The target is a two-component system response regulator from Burkholderiales.

Target sequence: MRILYVEDNCELREAMGMLLESDERQVTVCATAEEALQHDAREPFDLVITDVTLPGMTGTDLARCLLGKHPARWLVLCSGYQFAQEGATALGPNVRALLKPFDMDELEMLLDEVEAGLQATRLS

Starting nanobody binder (numbered sequentially, like the target): QLQLVESGGGLVQAGGSMRLSCAASGSITNQIMGWHRQAPGKQRELVAAIDKGRSRYDDSVKGRFTISRDNTKNTVYLQMNSLKVEDTAVYYCARYIDDPGFEVYWGQGTQVTVSS

Co-folded model of the target and the binder:
Amino acid sequence: MRILYVEDNCELREAMGMLLESDERQVTVCATAEEALQHDAREPFDLVITDVTLPGMTGTDLARCLLGKHPARWLVLCSGYQFAQEGATALGPNVRALLKPFDMDELEMLLDEVEAGLQATRLS
Amino acid sequence: QLQLVESGGGLVQAGGSMRLSCAASGSITNQIMGWHRQAPGKQRELVAAIDKGRSRYDDSVKGRFTISRDNTKNTVYLQMNSLKVEDTAVYYCARYIDDPGFEVYWGQGTQVTVSS
């Protein structure tokens, strides 16, 4: 599973990128939504995980752009406020929200859901 | 106002071992913790990270370093084995918080010097 992780804080980005990596996961990290669009345009990711609050283009703006190209794209939006979950499902069928601060177990459960969804698509 | 205090650094010969400790002034349960290092003239780099019992390592230290935690003592450890001269650096403990205004708390650092 190819994952793009978008986080503006360098040290948190590195730590999260390292913790998300596994034999089944290849993680690319970047600092901005603009970089994320460039990476995805070169080769689309299976999953994009992004903070909503980013410098410049927001994580929700990034999500709209990515869904414009791939409407069934898996996305996780990380937000400090409750409405993000309801707003996430309005954006697309495979958009999920995580309320910050979140437990890594919550994120791992979402990753299991994404992997299952990707496998079901590949079998069709 | 979480404080992180590293200890256990010093001088060691190449091939030797050393254990660093990071004492936190508050609970580290359910917190992402890590160790970074900064060699002279270089940027600080991530060495290892831990979330509960899940640990990950930079490729340069895999198989030689082990990060661990004791939540009852609010302490994170870095066990360093088979030390190399290139491991010489100031080692910093970090706590990663995804909270507005705070993203990383740092300790003061502890010097590790590996001599040939």

Every structure and every gain, loss or lack of change described here is computed rather than measured.

## Candidate 1

Problem: What does R56N + D98L do to the starting binder?

Solution: Predicted binding is improved, and this becomes the parent sequence. In CDR2, N56 keeps a hydrogen bond to target E21's backbone and adds one to target M18's. In CDR3, L98 loses a salt bridge with target K100, but gains packing on target F102 and removes a negative charge near target E7 and D51. Either substitution could be responsible.

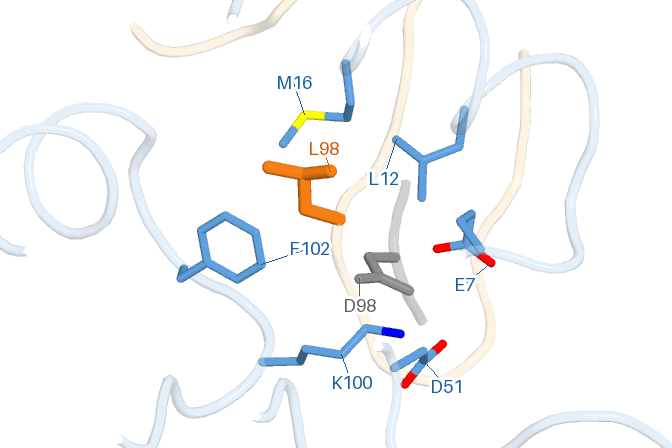
D98L near target E7, L12, K100 and F102, with the old side chain gray, the new orange and target residues blue. Throughout, dashed lines are the polar contacts of just the one model drawn; the text follows the consensus of the predictions, so the two can differ.

## Candidate 2

Problem: How does A49R + R54K fare in CDR2?

Solution: It is strongly disfavored by the calculation, which finds no reliable binding arrangement. In the parent sequence, A49 rests on target L19 and R54 pairs with target D105. A long, charged arginine may not fit beside that leucine.

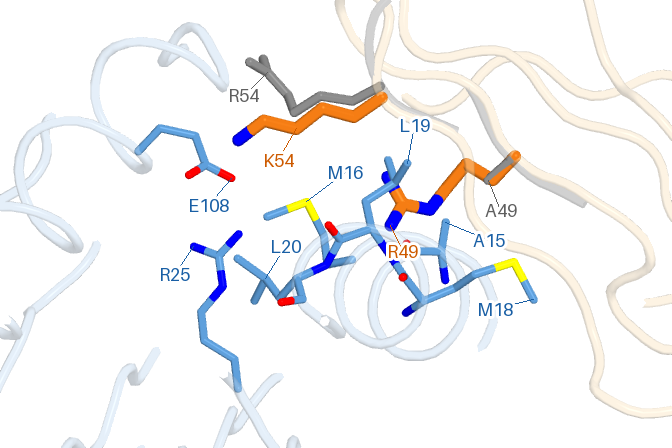
A49R + R54K laid onto the parent sequence's pose, near target L19, R25 and E108.

## Candidate 3

Problem: What follows from R54H + S55I?

Solution: Predicted affinity is much lower, and the binder cannot be placed with confidence. S55 only grazes target L19, whereas R54 forms a salt bridge with target D105 that a shorter, mostly neutral histidine is unlikely to sustain.

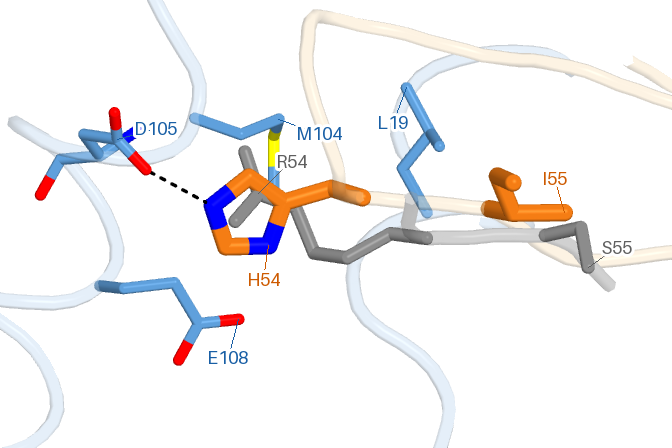
R54H + S55I beside target L19, M104, D105 and E108.

## Candidate 4

Problem: What is the effect of I50F + L98F?

Solution: The pair is predicted to weaken binding. Binder position 50 still only brushes target L19. F98 keeps target L12 but exchanges target F102 for M16, and binder K52 loses its salt bridge with target D103. The added bulk may shift the fit.

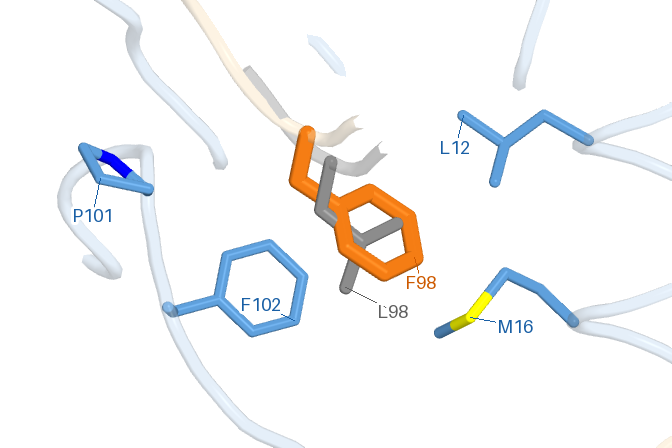
L98F with target L12, M16, P101 and F102.

## Candidate 5

Problem: What does D51F do alone?

Solution: Predicted binding is reduced. Both aspartate and phenylalanine at this CDR2 position lie against target M104, so the contacts do not explain the loss.

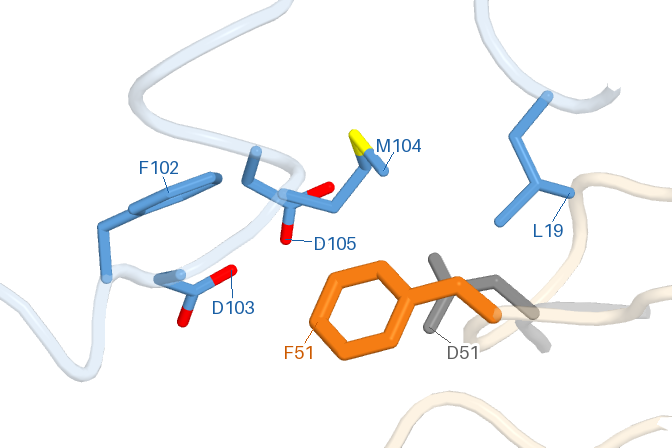
D51F near target L19, F102 and M104.

## Candidate 6

Problem: How does R54Y + L98V compare with the parent sequence?

Solution: It is predicted to be very harmful. Y54 lies against target M104, D105 and E108 without arginine's salt bridge, and the shorter V98 no longer reaches target F102. Despite small gains elsewhere, binder K52 loses its bridge to target D105, and binder I32 leaves target L19 and M104. Lost charge pairing and packing probably both contribute.

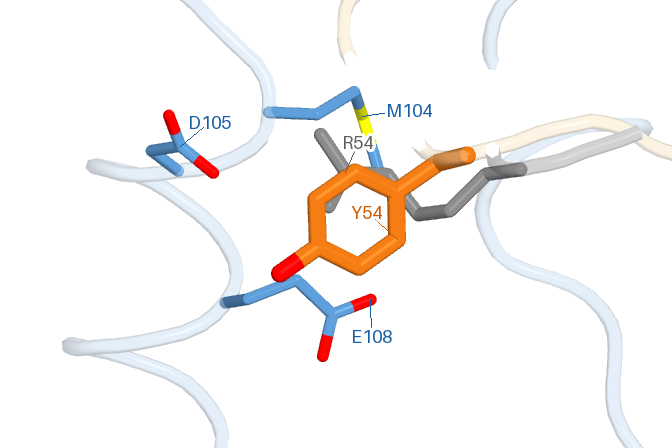
R54Y beside target M104, D105 and E108.

## Candidate 7

Problem: What happens with R54K + P100N?

Solution: Predicted affinity is lower. K54 pairs with target E108 instead of D105 and approaches the positive target R25. In CDR3, N100 keeps proline's contact with target G80 but loses target K100. Lysine apparently does not reproduce arginine's geometry, though either substitution could cause the decline.

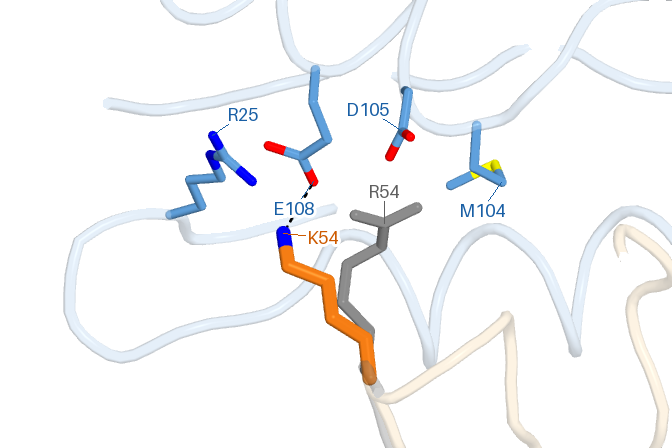
R54K among target R25, D105 and E108.

## Candidate 8

Problem: What does N56F + P100N do?

Solution: Predicted binding is sharply reduced, and no dependable complex emerges. Phenylalanine's side chain cannot replace asparagine's hydrogen bonds to the backbone of target M18 and E21. This plausibly compounds the removal of binder P100, which sits against target G80 and K100.

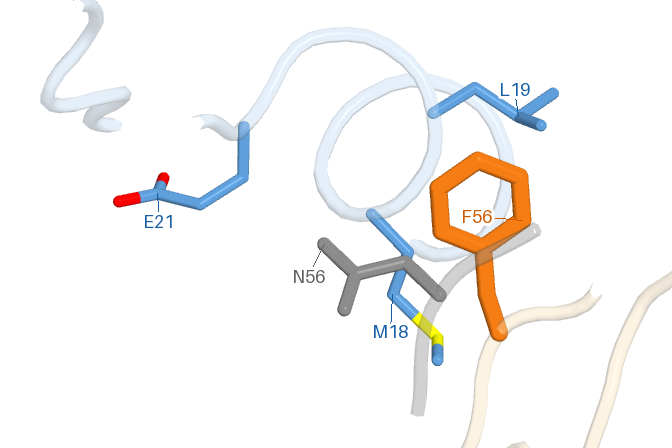
N56F beside target M18, L19 and E21.

## Candidate 9

Problem: How does the binder respond to A49I + F102L?

Solution: The calculation disfavors it. I49 extends beyond target L19 to A15 and M18, while L102 in CDR3 retains target N9 and L12. Binder Y96, however, loses target E11. The larger residue at 49 may nudge the surfaces out of alignment.

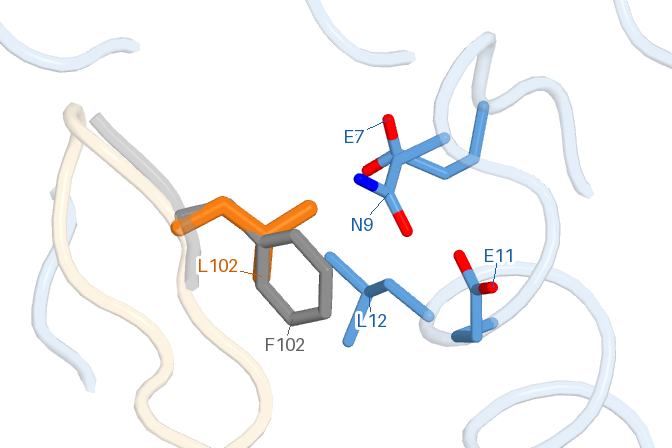
Binder F102L near target N9, E11 and L12.

## Candidate 10

Problem: What results from K52G + N56G?

Solution: These CDR2 substitutions are predicted to weaken binding. G52 gives up salt bridges with target D103 and D105, and G56 loses the hydrogen bonds to the backbone of target M18 and E21. This candidate alone cannot show which loss matters.

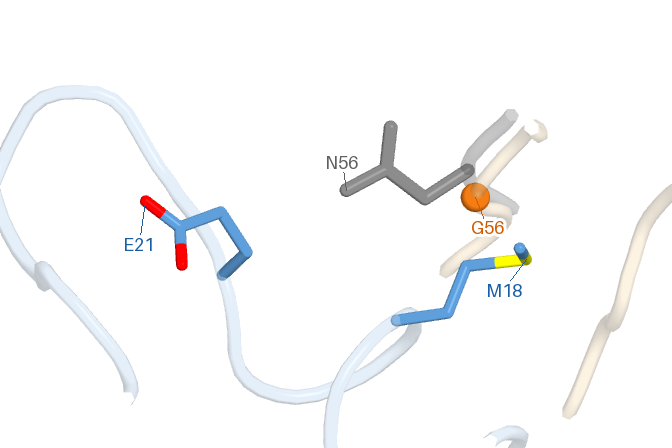
N56G next to target M18 and E21.

## Candidate 11

Problem: What is the effect of D51F + F102P?

Solution: Predicted affinity is higher, making this the new parent sequence. F51 now reaches target L19 and D103 as well as M104, while P102 lets go of target N9 and L12. Binder R54 gains a hydrogen bond to target L19's backbone, and binder L98 reaches target P101. Since D51F alone is disfavored, proline may reshape CDR3 so that the ring settles better.

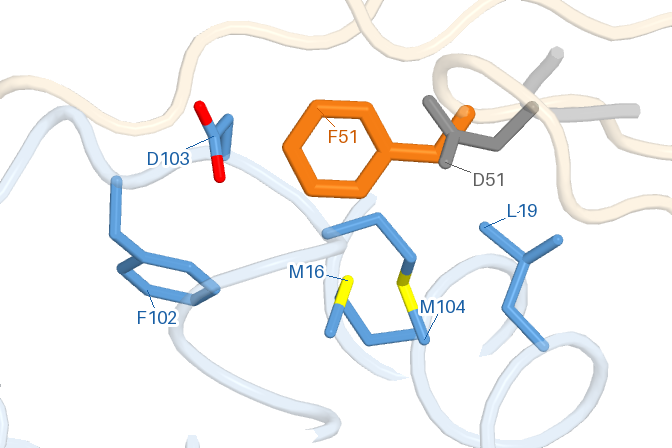
D51F among target M16, L19, F102, D103 and M104.

## Candidate 12

Problem: What does K52G do alone?

Solution: It is predicted to strengthen binding and joins the parent sequence. The salt bridges to target D103 and D105 disappear, as does one between binder R54 and target E108, but binder F51 gains target M16. Glycine may let the neighboring ring sit deeper. This points toward N56G as the liability in candidate 10, although the parent sequence differs.

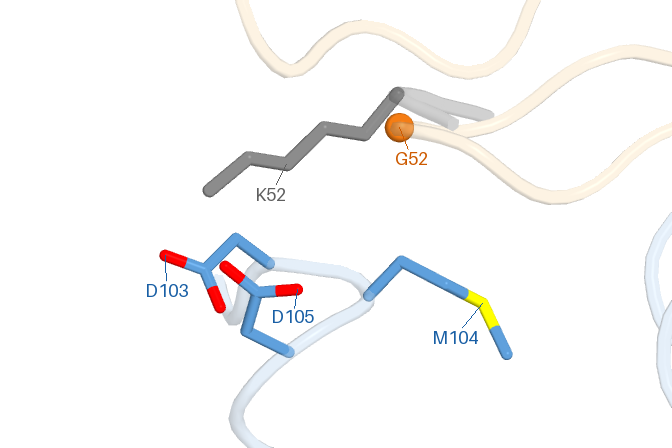
K52G beside target D103, M104 and D105.

## Candidate 13

Problem: How does N30G fare in CDR1?

Solution: Predicted binding is essentially unchanged, so the parent sequence keeps N30. Glycine drops the contact with target D103, which appears dispensable. At target K100, new packing from binder D99 may offset a lost backbone hydrogen bond from binder L98.

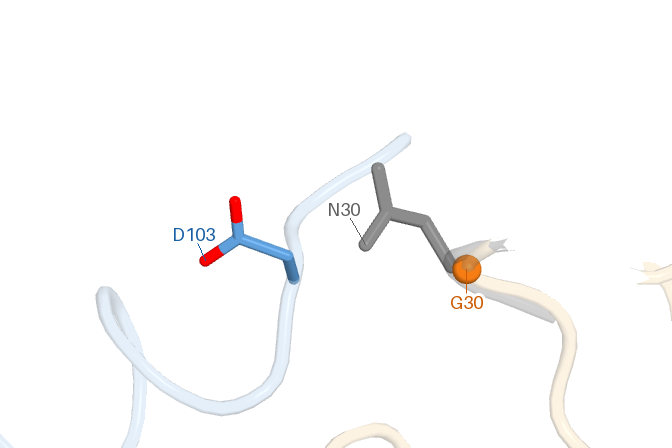
N30G near target D103.

## Candidate 14

Problem: What follows from F51Y + L98N?

Solution: The pair is predicted to be harmful. Y51 keeps the ring's contacts and adds a hydrogen bond to target F102's backbone. N98 hydrogen-bonds to target K100 but loses target P101 and F102. Polar groups may not repay the cost of shedding water on this largely nonpolar surface.

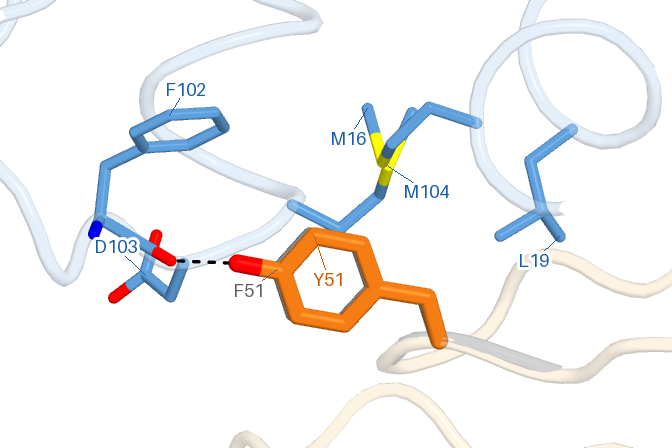
F51Y among target M16, L19, F102 and M104.

## Candidate 15

Problem: What happens with L98I?

Solution: It is predicted to be harmless, with no clear gain, so L98 stays. Isoleucine loses target L12, P101 and the backbone hydrogen bond, but still lies against target K100 and F102. The disfavored candidates with phenylalanine, valine or asparagine here all lose target F102, suggesting that this contact matters most.

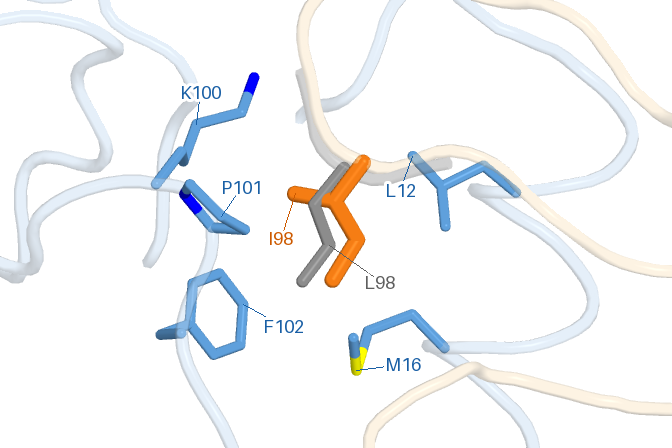
L98I with target L12, K100, P101 and F102.

## Candidate 16

Problem: What does G52P + D99P do?

Solution: Predicted affinity is far lower. Neither position makes much contact before or after, but their binder neighbors suffer: F51 loses target M16, and L98 its backbone hydrogen bond to target K100. Binder E103 also approaches the like-charged target E7 and D8. The rigid prolines may distort the loops.

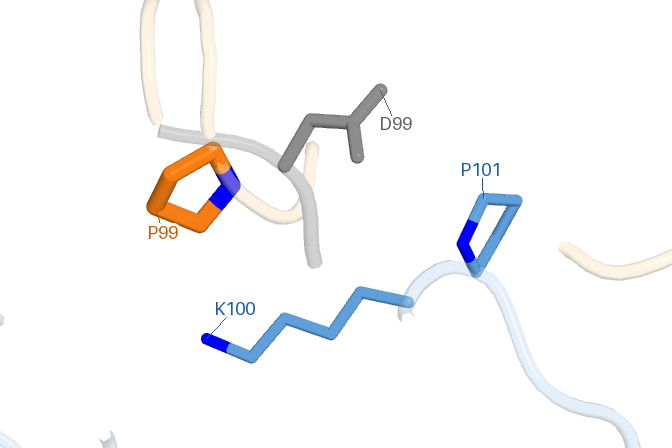
D99P beside target K100 and P101.

## Candidate 17

Problem: How does F51L + N56H fare?

Solution: It is heavily disfavored by the calculation, leaving no trustworthy model of the complex. Leucine probably covers less of the surface around target M16, L19 and M104, and histidine may miss asparagine's hydrogen bonds to the target backbone. Their effects cannot be separated.

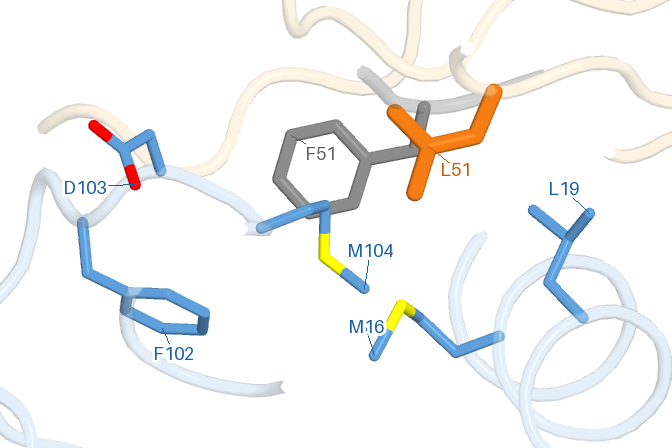
F51L among target M16, L19, F102 and M104.

## What the predictions favor

The best design is candidate 12, carrying D51F + K52G + R56N + D98L + F102P. Its predicted binding is greatly improved over the start, with a confidently modelled interface.

Final sequence: QLQLVESGGGLVQAGGSMRLSCAASGSITNQIMGWHRQAPGKQRELVAAIFGGRSNYDDSVKGRFTISRDNTKNTVYLQMNSLKVEDTAVYYCARYILDPGPEVYWGQGTQVTVSS

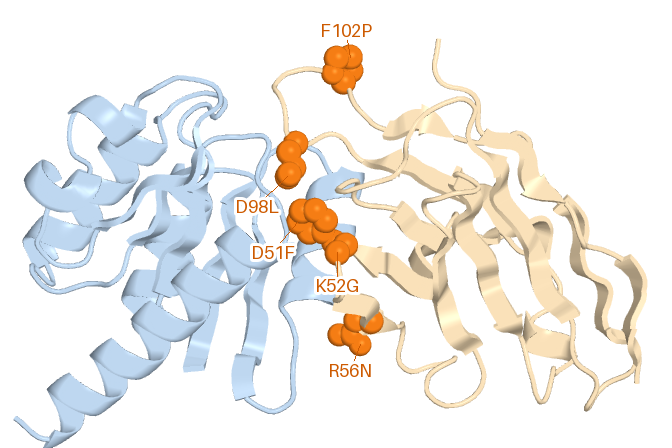
The final complex, with the target pale blue, the binder pale orange and side chains that differ from the start as orange spheres.

The predictions favor nonpolar coverage of target L12, M16, L19, F102 and M104. The binder supplies it through leucine or isoleucine at 98 and phenylalanine at 51, the latter favored alongside proline at 102 and further with glycine at 52. Binder N56 and R54 add hydrogen bonds to the target backbone at M18, L19 and E21. Binder L46, Y96, V104 and W106 cover the target helix from E11 to M18, though none is varied.

The calculations disfavor candidates with bulk at binder position 49, replacements for R54 or N56, polar residues at both 51 and 98, or prolines at both 52 and 99, although this evidence comes from paired substitutions. Overall, they favor close nonpolar fit and backbone hydrogen bonds, even at the cost of salt bridges.